The target is a pentapeptide repeat-containing protein from Pseudomonadota, possibly one domain of a longer chain; proteins of this family coil into a regular, four-sided helix of stacked β-strands. The binder is an 83-residue minibinder. Every structure and every outcome described here is a model's computed view of the interface; nothing has been measured in a laboratory.

Target sequence: MPRRRPALADLANADLSGADLTGAKLARADLRHANLTGAKLTSADLDGARMSTAFMGGTRLEGASLRGTDLSFVRAAKARFDRSDMTAATLEKALLKGASFQDARFINTDLMEAKFYEADLERAVMDGVQLRFAVFQDAWMKDCRGCPTHWQNGDTVWQTEERERQRNQ

Starting binder sequence: SEIEKLLESKDAKEVAKILLEKIEKSENRSKVGDEIMDSLYLLNAAADKAGDSEKSKKILEIISIMIDAAAKAGDTSFFDSAN

Backbone model:
Amino acid sequence: MPRRRPALADLANADLSGADLTGAKLARADLRHANLTGAKLTSADLDGARMSTAFMGGTRLEGASLRGTDLSFVRAAKARFDRSDMTAATLEKALLKGASFQDARFINTDLMEAKFYEADLERAVMDGVQLRFAVFQDAWMKDCRGCPTHWQNGDTVWQTEERERQRNQ
Amino acid sequence: SEIEKLLESKDAKEVAKILLEKIEKSENRSKVGDEIMDSLYLLNAAADKAGDSEKSKKILEIISIMIDAAAKAGDTSFFDSAN
Repeated sequence: MPRRRPALADLANADLSGADLTGAKLARADLRHANLTGAKLTSADLDGARMSTAFMGGTRLEGASLRGTDLSFVRAAKARFDRSDMTAATLEKALLKGASFQDARFINTDLMEAKFYEADLERAVMDGVQLRFAVFQDAWMKDCRGCPTHWQNGDTVWQTEERERQRNQ
Repeated sequence: SEIEKLLESKDAKEVAKILLEKIEKSENRSKVGDEIMDSLYLLNAAADKAGDSEKSKKILEIISIMIDAAAKAGDTSFFDSAN
């Protein structure tokens, strides 16, 4: 159903661990430093929310709208972002070990220095992303469009392809 | 706390170095690392709530240095905390 007014909730530092926030209207909410561990935010509207440094281990964000959301420095091990839309979001220095991003969208997303150790990026889409210093060690990228599938030491896919071109000269 | 004492007298790089050495010398790097990172995040939250933006910025810099150091070493053992 359409949401008719933006949510400007001030939830900074809130303990929302395990909370059921399915479909919550949290656009532009302040969630900095919040404890969202294990919280259910499935299909929530978090567009423009400020979530920097939130604790998000195991948080369920399947189908969430995260457009323009600040997720910098989040501790989001094993969080589930499947089918989420992170267009224009920032995940700068996010800790995403073992997180799931199946069918997620990273359009014009800032992934600078993000840590995707063991992340599942199957069928994700990355277009216009900032990947400098991001880490994808042991990430699963089957059918990911635009993912750095040849990442091994911080290199992006384009850097690997450029090296191969130069080497073949 | 021990970390708060360090913050009063040392810059971010020195604090990060001391905390990384503490983790390296510990018998359980994962546990000690998780405890230190949890403390830093909570201290940042407290600083931000108090409106102390300089302290918050300093703590974020320490966190950033520690994340980068662990990544360079290939050590993800203390990134697992869900809090």

The site lies on loops of the target. It mixes basic residues (Arg32, Arg75, Lys93, Lys97, Lys115) with aromatic ones (Phe55, Phe73, Tyr117), and includes His33, Leu95 and one acid, Glu113. The binder meets it with its third and fourth helices and the loop near its C-terminal end. Each step below makes one replacement in the working design, the best design so far.

The first step puts asparagine in place of Asp80, in the binder's end loop. Asp80 lies against the target's Lys97 and forms a salt bridge with it. Can a neutral side chain of nearly the same shape do this job?

Result: The replacement is predicted to weaken binding greatly, so the working design is unchanged. The model gives Asn80 no reliable position. Loss of the negative charge facing Lys97 is the likely reason.

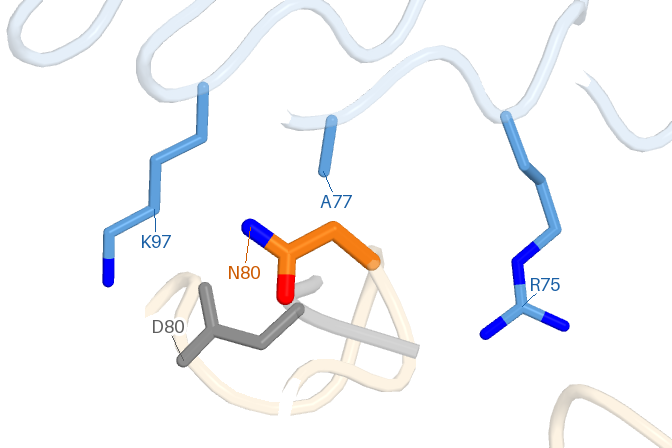
Asparagine in place of Asp80, laid onto the earlier design's pose, with the old side chain gray, the new one orange and target residues Arg75, Ala77 and Lys97 blue. Throughout, dashed lines are the polar contacts of just the one model drawn; the discussion ignores those that don't recur across predictions.

The next step puts histidine in place of Asp48, on helix 3. Asp48 pairs its charge with the target's Arg32, and also hydrogen-bonds to and rests against His33. What happens when an aromatic ring takes over?

Result: The variant scores below the working design in the model, and Asp48 stays. His48 still touches Arg32 and His33, but the salt bridge is gone, which probably costs more than the ring returns. The binder's Ala82 also loses a backbone hydrogen bond to Thr37.

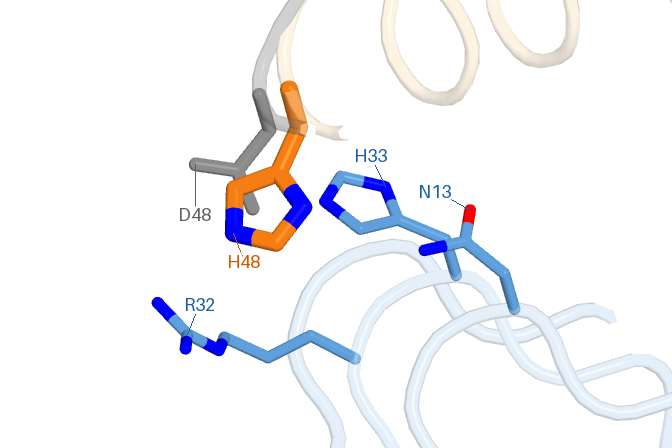
Histidine in place of Asp48, with target residues Asn13, Arg32 and His33.

On helix 4, Leu60 packs against the target's Phe73. Would lysine in place of Leu60, long but charged, serve as well?

Result: It is predicted to destabilize the complex, and leucine is kept. Lys60 makes only slight contact with Ser52, Thr53 and Phe73, though the binder's Thr76 gains a backbone hydrogen bond to Lys97. A charged side chain is probably a poor partner for the greasy ring of Phe73.

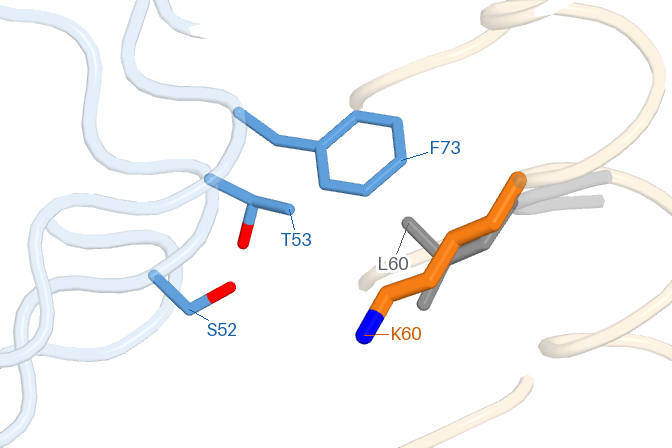
Lysine in place of Leu60, with target residues Ser52, Thr53 and Phe73.

Back on helix 3, Asp38 forms a salt bridge with the target's Arg75. The replacement is asparagine in place of Asp38. Does losing the charge matter here?

Result: This replacement is predicted to strengthen binding, and it is carried forward. Asn38 hydrogen-bonds to Arg75 instead. Ala82 loses its backbone hydrogen bond to Thr37 and its contact with Gly57, so the contact list alone does not explain the gain; perhaps a neutral polar group is simply enough beside Arg75.

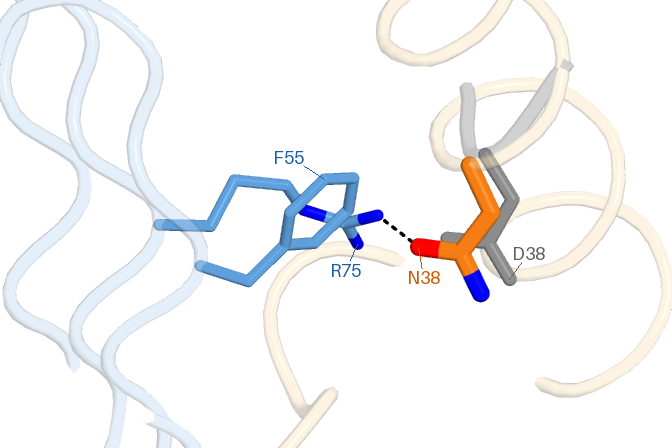
Asparagine in place of Asp38, with target residues Phe55 and Arg75.

Ile63, on helix 4, packs against the target's Phe73. What does proline in place of Ile63 do?

Result: The complex is predicted to be less stable, and the working design keeps isoleucine. Pro63 only grazes Leu95. Nearby, Met37 and Leu60 gain contacts with Arg75 and Thr53, while Leu42 loses Phe55 and Ser64 trades its contacts with Phe73 and Lys93 for a hydrogen bond to Lys115. Proline fits poorly inside a helix, which may explain why the changes spread.

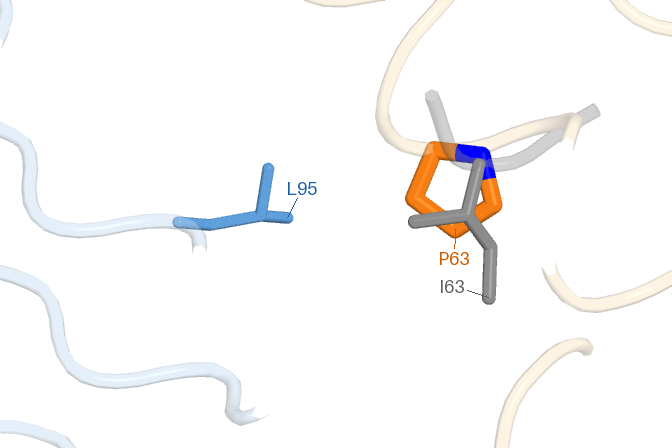
Proline in place of Ile63, with the old binder laid onto the new pose and target residue Leu95 drawn.

Asp48 returns, still bridging to the target's Arg32 and touching His33. This time the replacement is asparagine in place of Asp48. Is polarity without charge sufficient?

Result: The model expects much weaker binding, and Asp48 remains. Asn48 keeps both the hydrogen bond and the contact with His33 but loses the salt bridge, so the missing charge is the likely culprit. Around it, Asn44 gains a hydrogen bond to His33, and contact with Phe73 passes from Leu60 to Ile67.

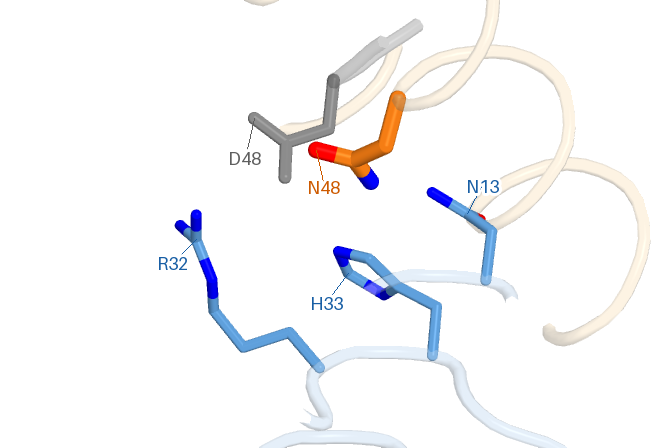
Asparagine in place of Asp48, with target residues Asn13, Arg32 and His33.

Tyr41, on helix 3, packs against the target's Thr53, Phe55 and Arg75, and its side chain hydrogen-bonds to the backbone of Phe73. How much rides on the hydroxyl, if phenylalanine goes in place of Tyr41?

Result: The variant scores far below the working design, which keeps its tyrosine. Phe41 retains all three packing contacts; only the hydrogen bond disappears. That bond is therefore the likeliest source of the predicted loss.

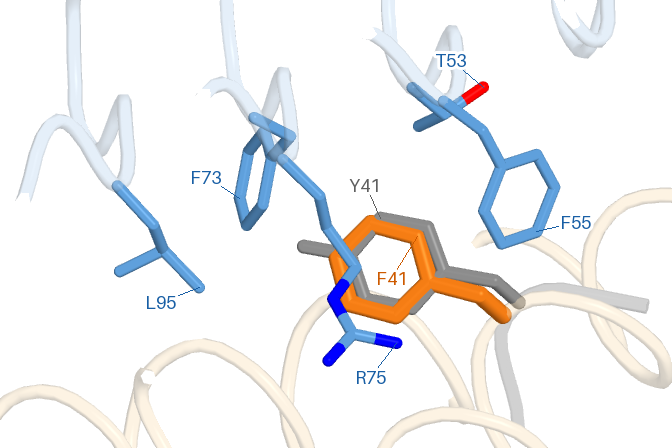
Phenylalanine in place of Tyr41, with target residues Thr53, Phe55, Phe73, Arg75 and Leu95.

The same Tyr41, with the same contacts, now faces another ring: histidine in place of Tyr41. Can a smaller, more polar aromatic stand in?

Result: It is predicted to destabilize the complex severely, and is not adopted. The model cannot place His41 with confidence. The smaller ring probably cannot replace both the packing and the hydrogen bond of tyrosine.

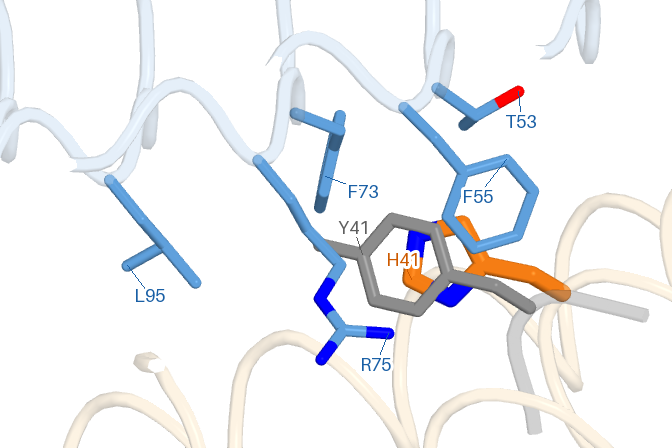
Histidine in place of Tyr41, with target residues Thr53, Phe55, Phe73, Arg75 and Leu95.

In the end loop, Phe78 touches the target through its backbone, which hydrogen-bonds to Arg75. If the side chain is not the contact, is threonine in place of Phe78 harmless?

Result: No; binding is predicted to weaken, and phenylalanine stays. Thr78 has no lasting contact with the target, Ala71 loses Lys115, and Phe79 loses Leu95 and Lys97. Perhaps the bulky ring helps hold the loop in shape, though the contacts do not show this directly.

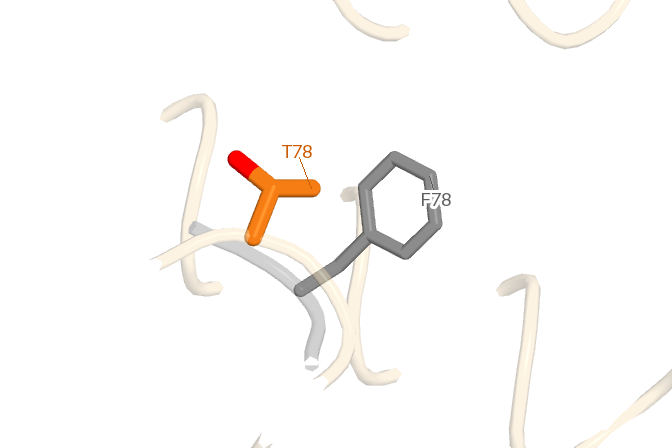
Threonine in place of Phe78, with no target residue close enough to be drawn.

Ala71, on helix 4, packs against the target's Lys115. Does more greasy surface help, with leucine in place of Ala71?

Result: The replacement scores far below the working design and is dropped. Leu71 still packs on Lys115, but Thr76 no longer rests against Lys97. The larger side chain may crowd this spot.

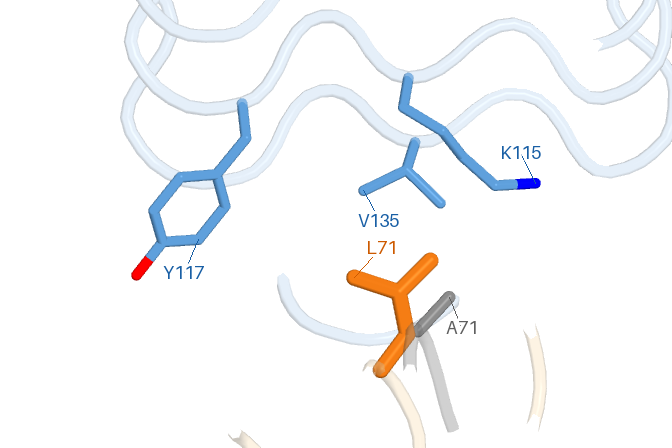
Leucine in place of Ala71, with target residues Lys115, Tyr117 and Val135.

Thr76, in the end loop, hydrogen-bonds to the target's Lys97 through both backbone and side chain, and packs on Lys97 and Tyr117. What does a large aromatic do, as tryptophan in place of Thr76?

Result: A large loss of binding is predicted, and threonine remains. Trp76 reaches Tyr117, Val135 and Gln137 but gives up Lys97 entirely. Ala71 also loses Lys115, and Phe79 loses Lys97. The bulk of tryptophan probably displaces a compact polar contact.

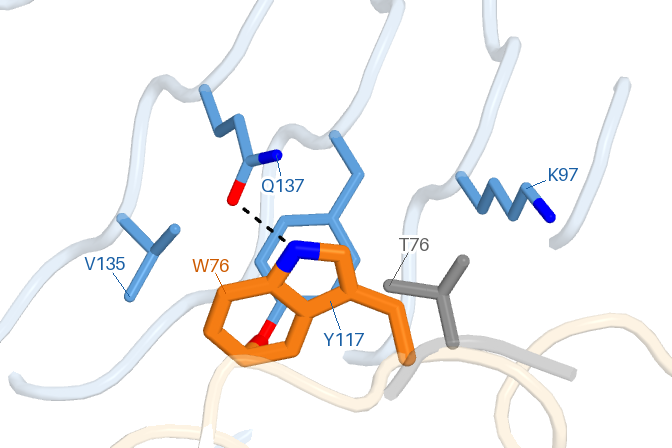
Tryptophan in place of Thr76, with target residues Lys97, Tyr117, Val135 and Gln137.

Asp34, on helix 3, forms a salt bridge with the target's Arg75, which Asn38 also contacts. The replacement is asparagine in place of Asp34. Should this last charge on Arg75 be kept?

Result: The variant scores above the working design and becomes the new one. Asn34 hydrogen-bonds to Arg75. In the end loop, Asp80 gains a backbone hydrogen bond to Arg75 and Ser81 gains one to the backbone of Ala77, while Asp80 packs less on Lys97. These added loop contacts may account for the gain.

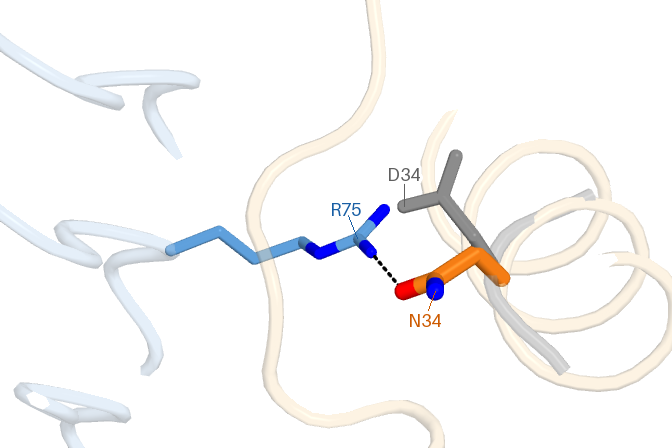
Asparagine in place of Asp34, with target residue Arg75.

Phe79, in the end loop, packs against the target's Leu95, Lys97, Lys115 and Tyr117. Does an added hydroxyl help, with tyrosine in place of Phe79?

Result: Binding is predicted to weaken, and phenylalanine is retained. Tyr79 packs on the same four residues, so the contacts do not explain the drop; a polar group that finds no partner is one possibility.

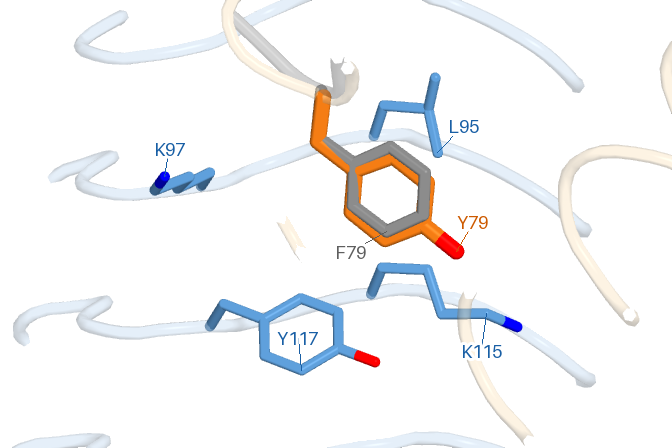
Tyrosine in place of Phe79, with target residues Leu95, Lys97, Lys115 and Tyr117.

Histidine in place of Asp48 is now tried again, in a working design that carries Asn34 and Asn38. Asp48 still bridges to the target's Arg32 and contacts His33. Does the new setting change the answer?

Result: The complex is predicted to be much less stable, and Asp48 is kept. His48 hydrogen-bonds to Arg32 and packs on His33, yet a hydrogen bond seems not to make up for the lost charge pair.

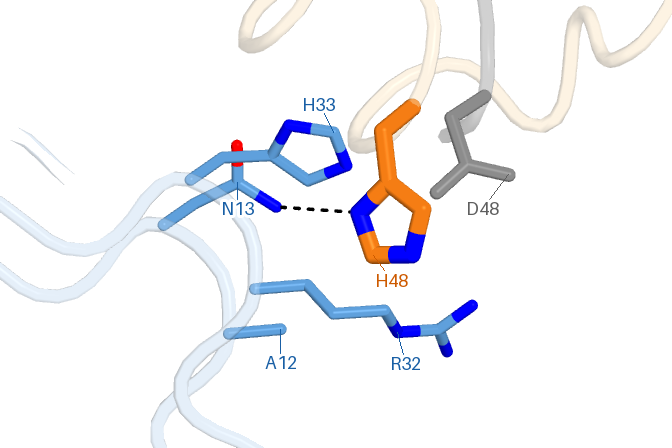
Histidine in place of Asp48, with target residues Ala12, Asn13, Arg32 and His33.

Thr76 still holds the target's Lys97 by two hydrogen bonds and packs on Lys97 and Tyr117. What of a flexible, greasy side chain, methionine in place of Thr76?

Result: The model puts this variant far below the working design, which does not change. Met76 touches only Tyr117. Asp80 regains packing on Lys97 but loses its backbone bond to Arg75; Ala71 loses Lys115, and Phe79 loses Tyr117. Methionine has no hydroxyl to offer Lys97, a likely part of the cost.

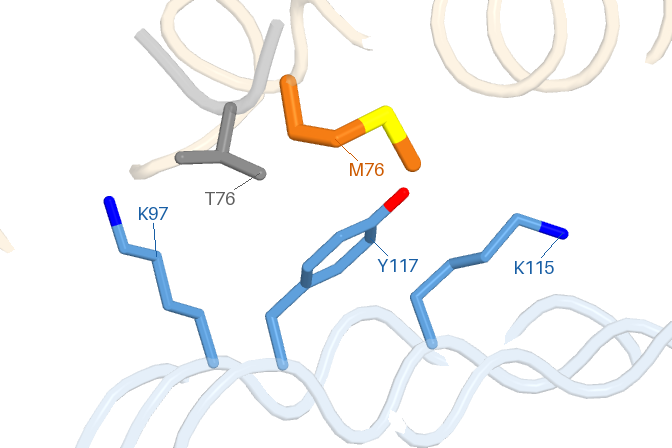
Methionine in place of Thr76, with target residues Lys97, Lys115 and Tyr117.

Asn34 hydrogen-bonds to the target's Arg75. Would glutamate in place of Asn34 do better, with a negative charge on a longer side chain?

Result: It is predicted to weaken binding, so asparagine stays. Glu34 hardly meets Arg75, Phe79 loses Lys115, and the loop bonds from Asp80 to Arg75 and from Ser81 to Ala77 vanish. The extra length may suit this position badly.

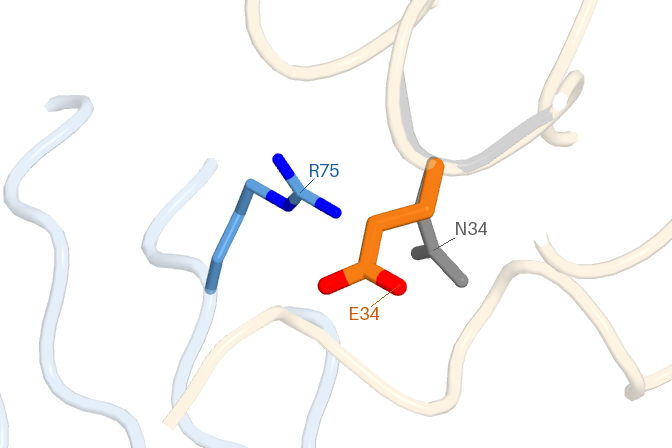
Glutamate in place of Asn34, with target residue Arg75.

The best design overall is the starting binder with asparagine at positions 34 and 38, and it is predicted to bind far better than the start.

Final binder sequence: SEIEKLLESKDAKEVAKILLEKIEKSENRSKVGNEIMNSLYLLNAAADKAGDSEKSKKILEIISIMIDAAAKAGDTSFFDSAN

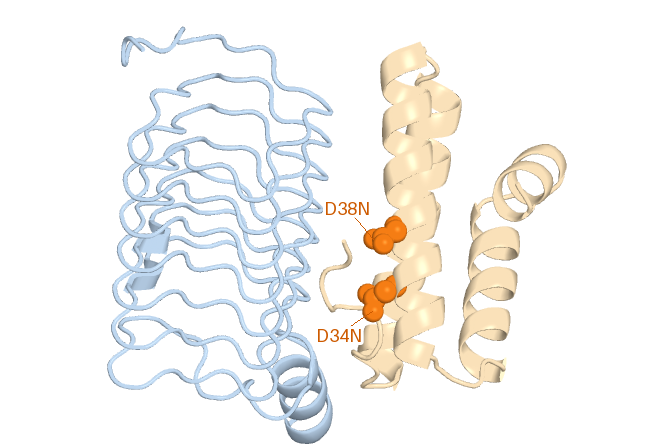
The whole final complex, with the target pale blue, the binder pale orange and the side chains that differ from the start shown as orange spheres.

What does this target want from a binder? The predictions favor matching each basic residue separately. Facing Arg32 and Lys97, they favor a true negative charge, Asp48 and Asp80; neutral stand-ins score lower. Facing Arg75, they favor asparagine at 34 and 38 over aspartate, and at 34 over glutamate too. So an acid is not automatically best beside an arginine.

Around Phe55 and Phe73, they favor Tyr41, with both its ring and its hydroxyl, and greasy Leu60 and Ile63; lysine at 60 and a helix-breaking proline at 63 are best avoided. Near Lys97, Lys115 and Tyr117, they favor small Ala71, compact polar Thr76 and plain Phe79, not bulkier or greasier side chains at 71 and 76, nor an added hydroxyl at 79. Phe78 also seems worth keeping, though its contacts do not fully say why. Leu42, Ala45, Ser64 and Ile67 contact the target too but were never replaced, so their importance remains open.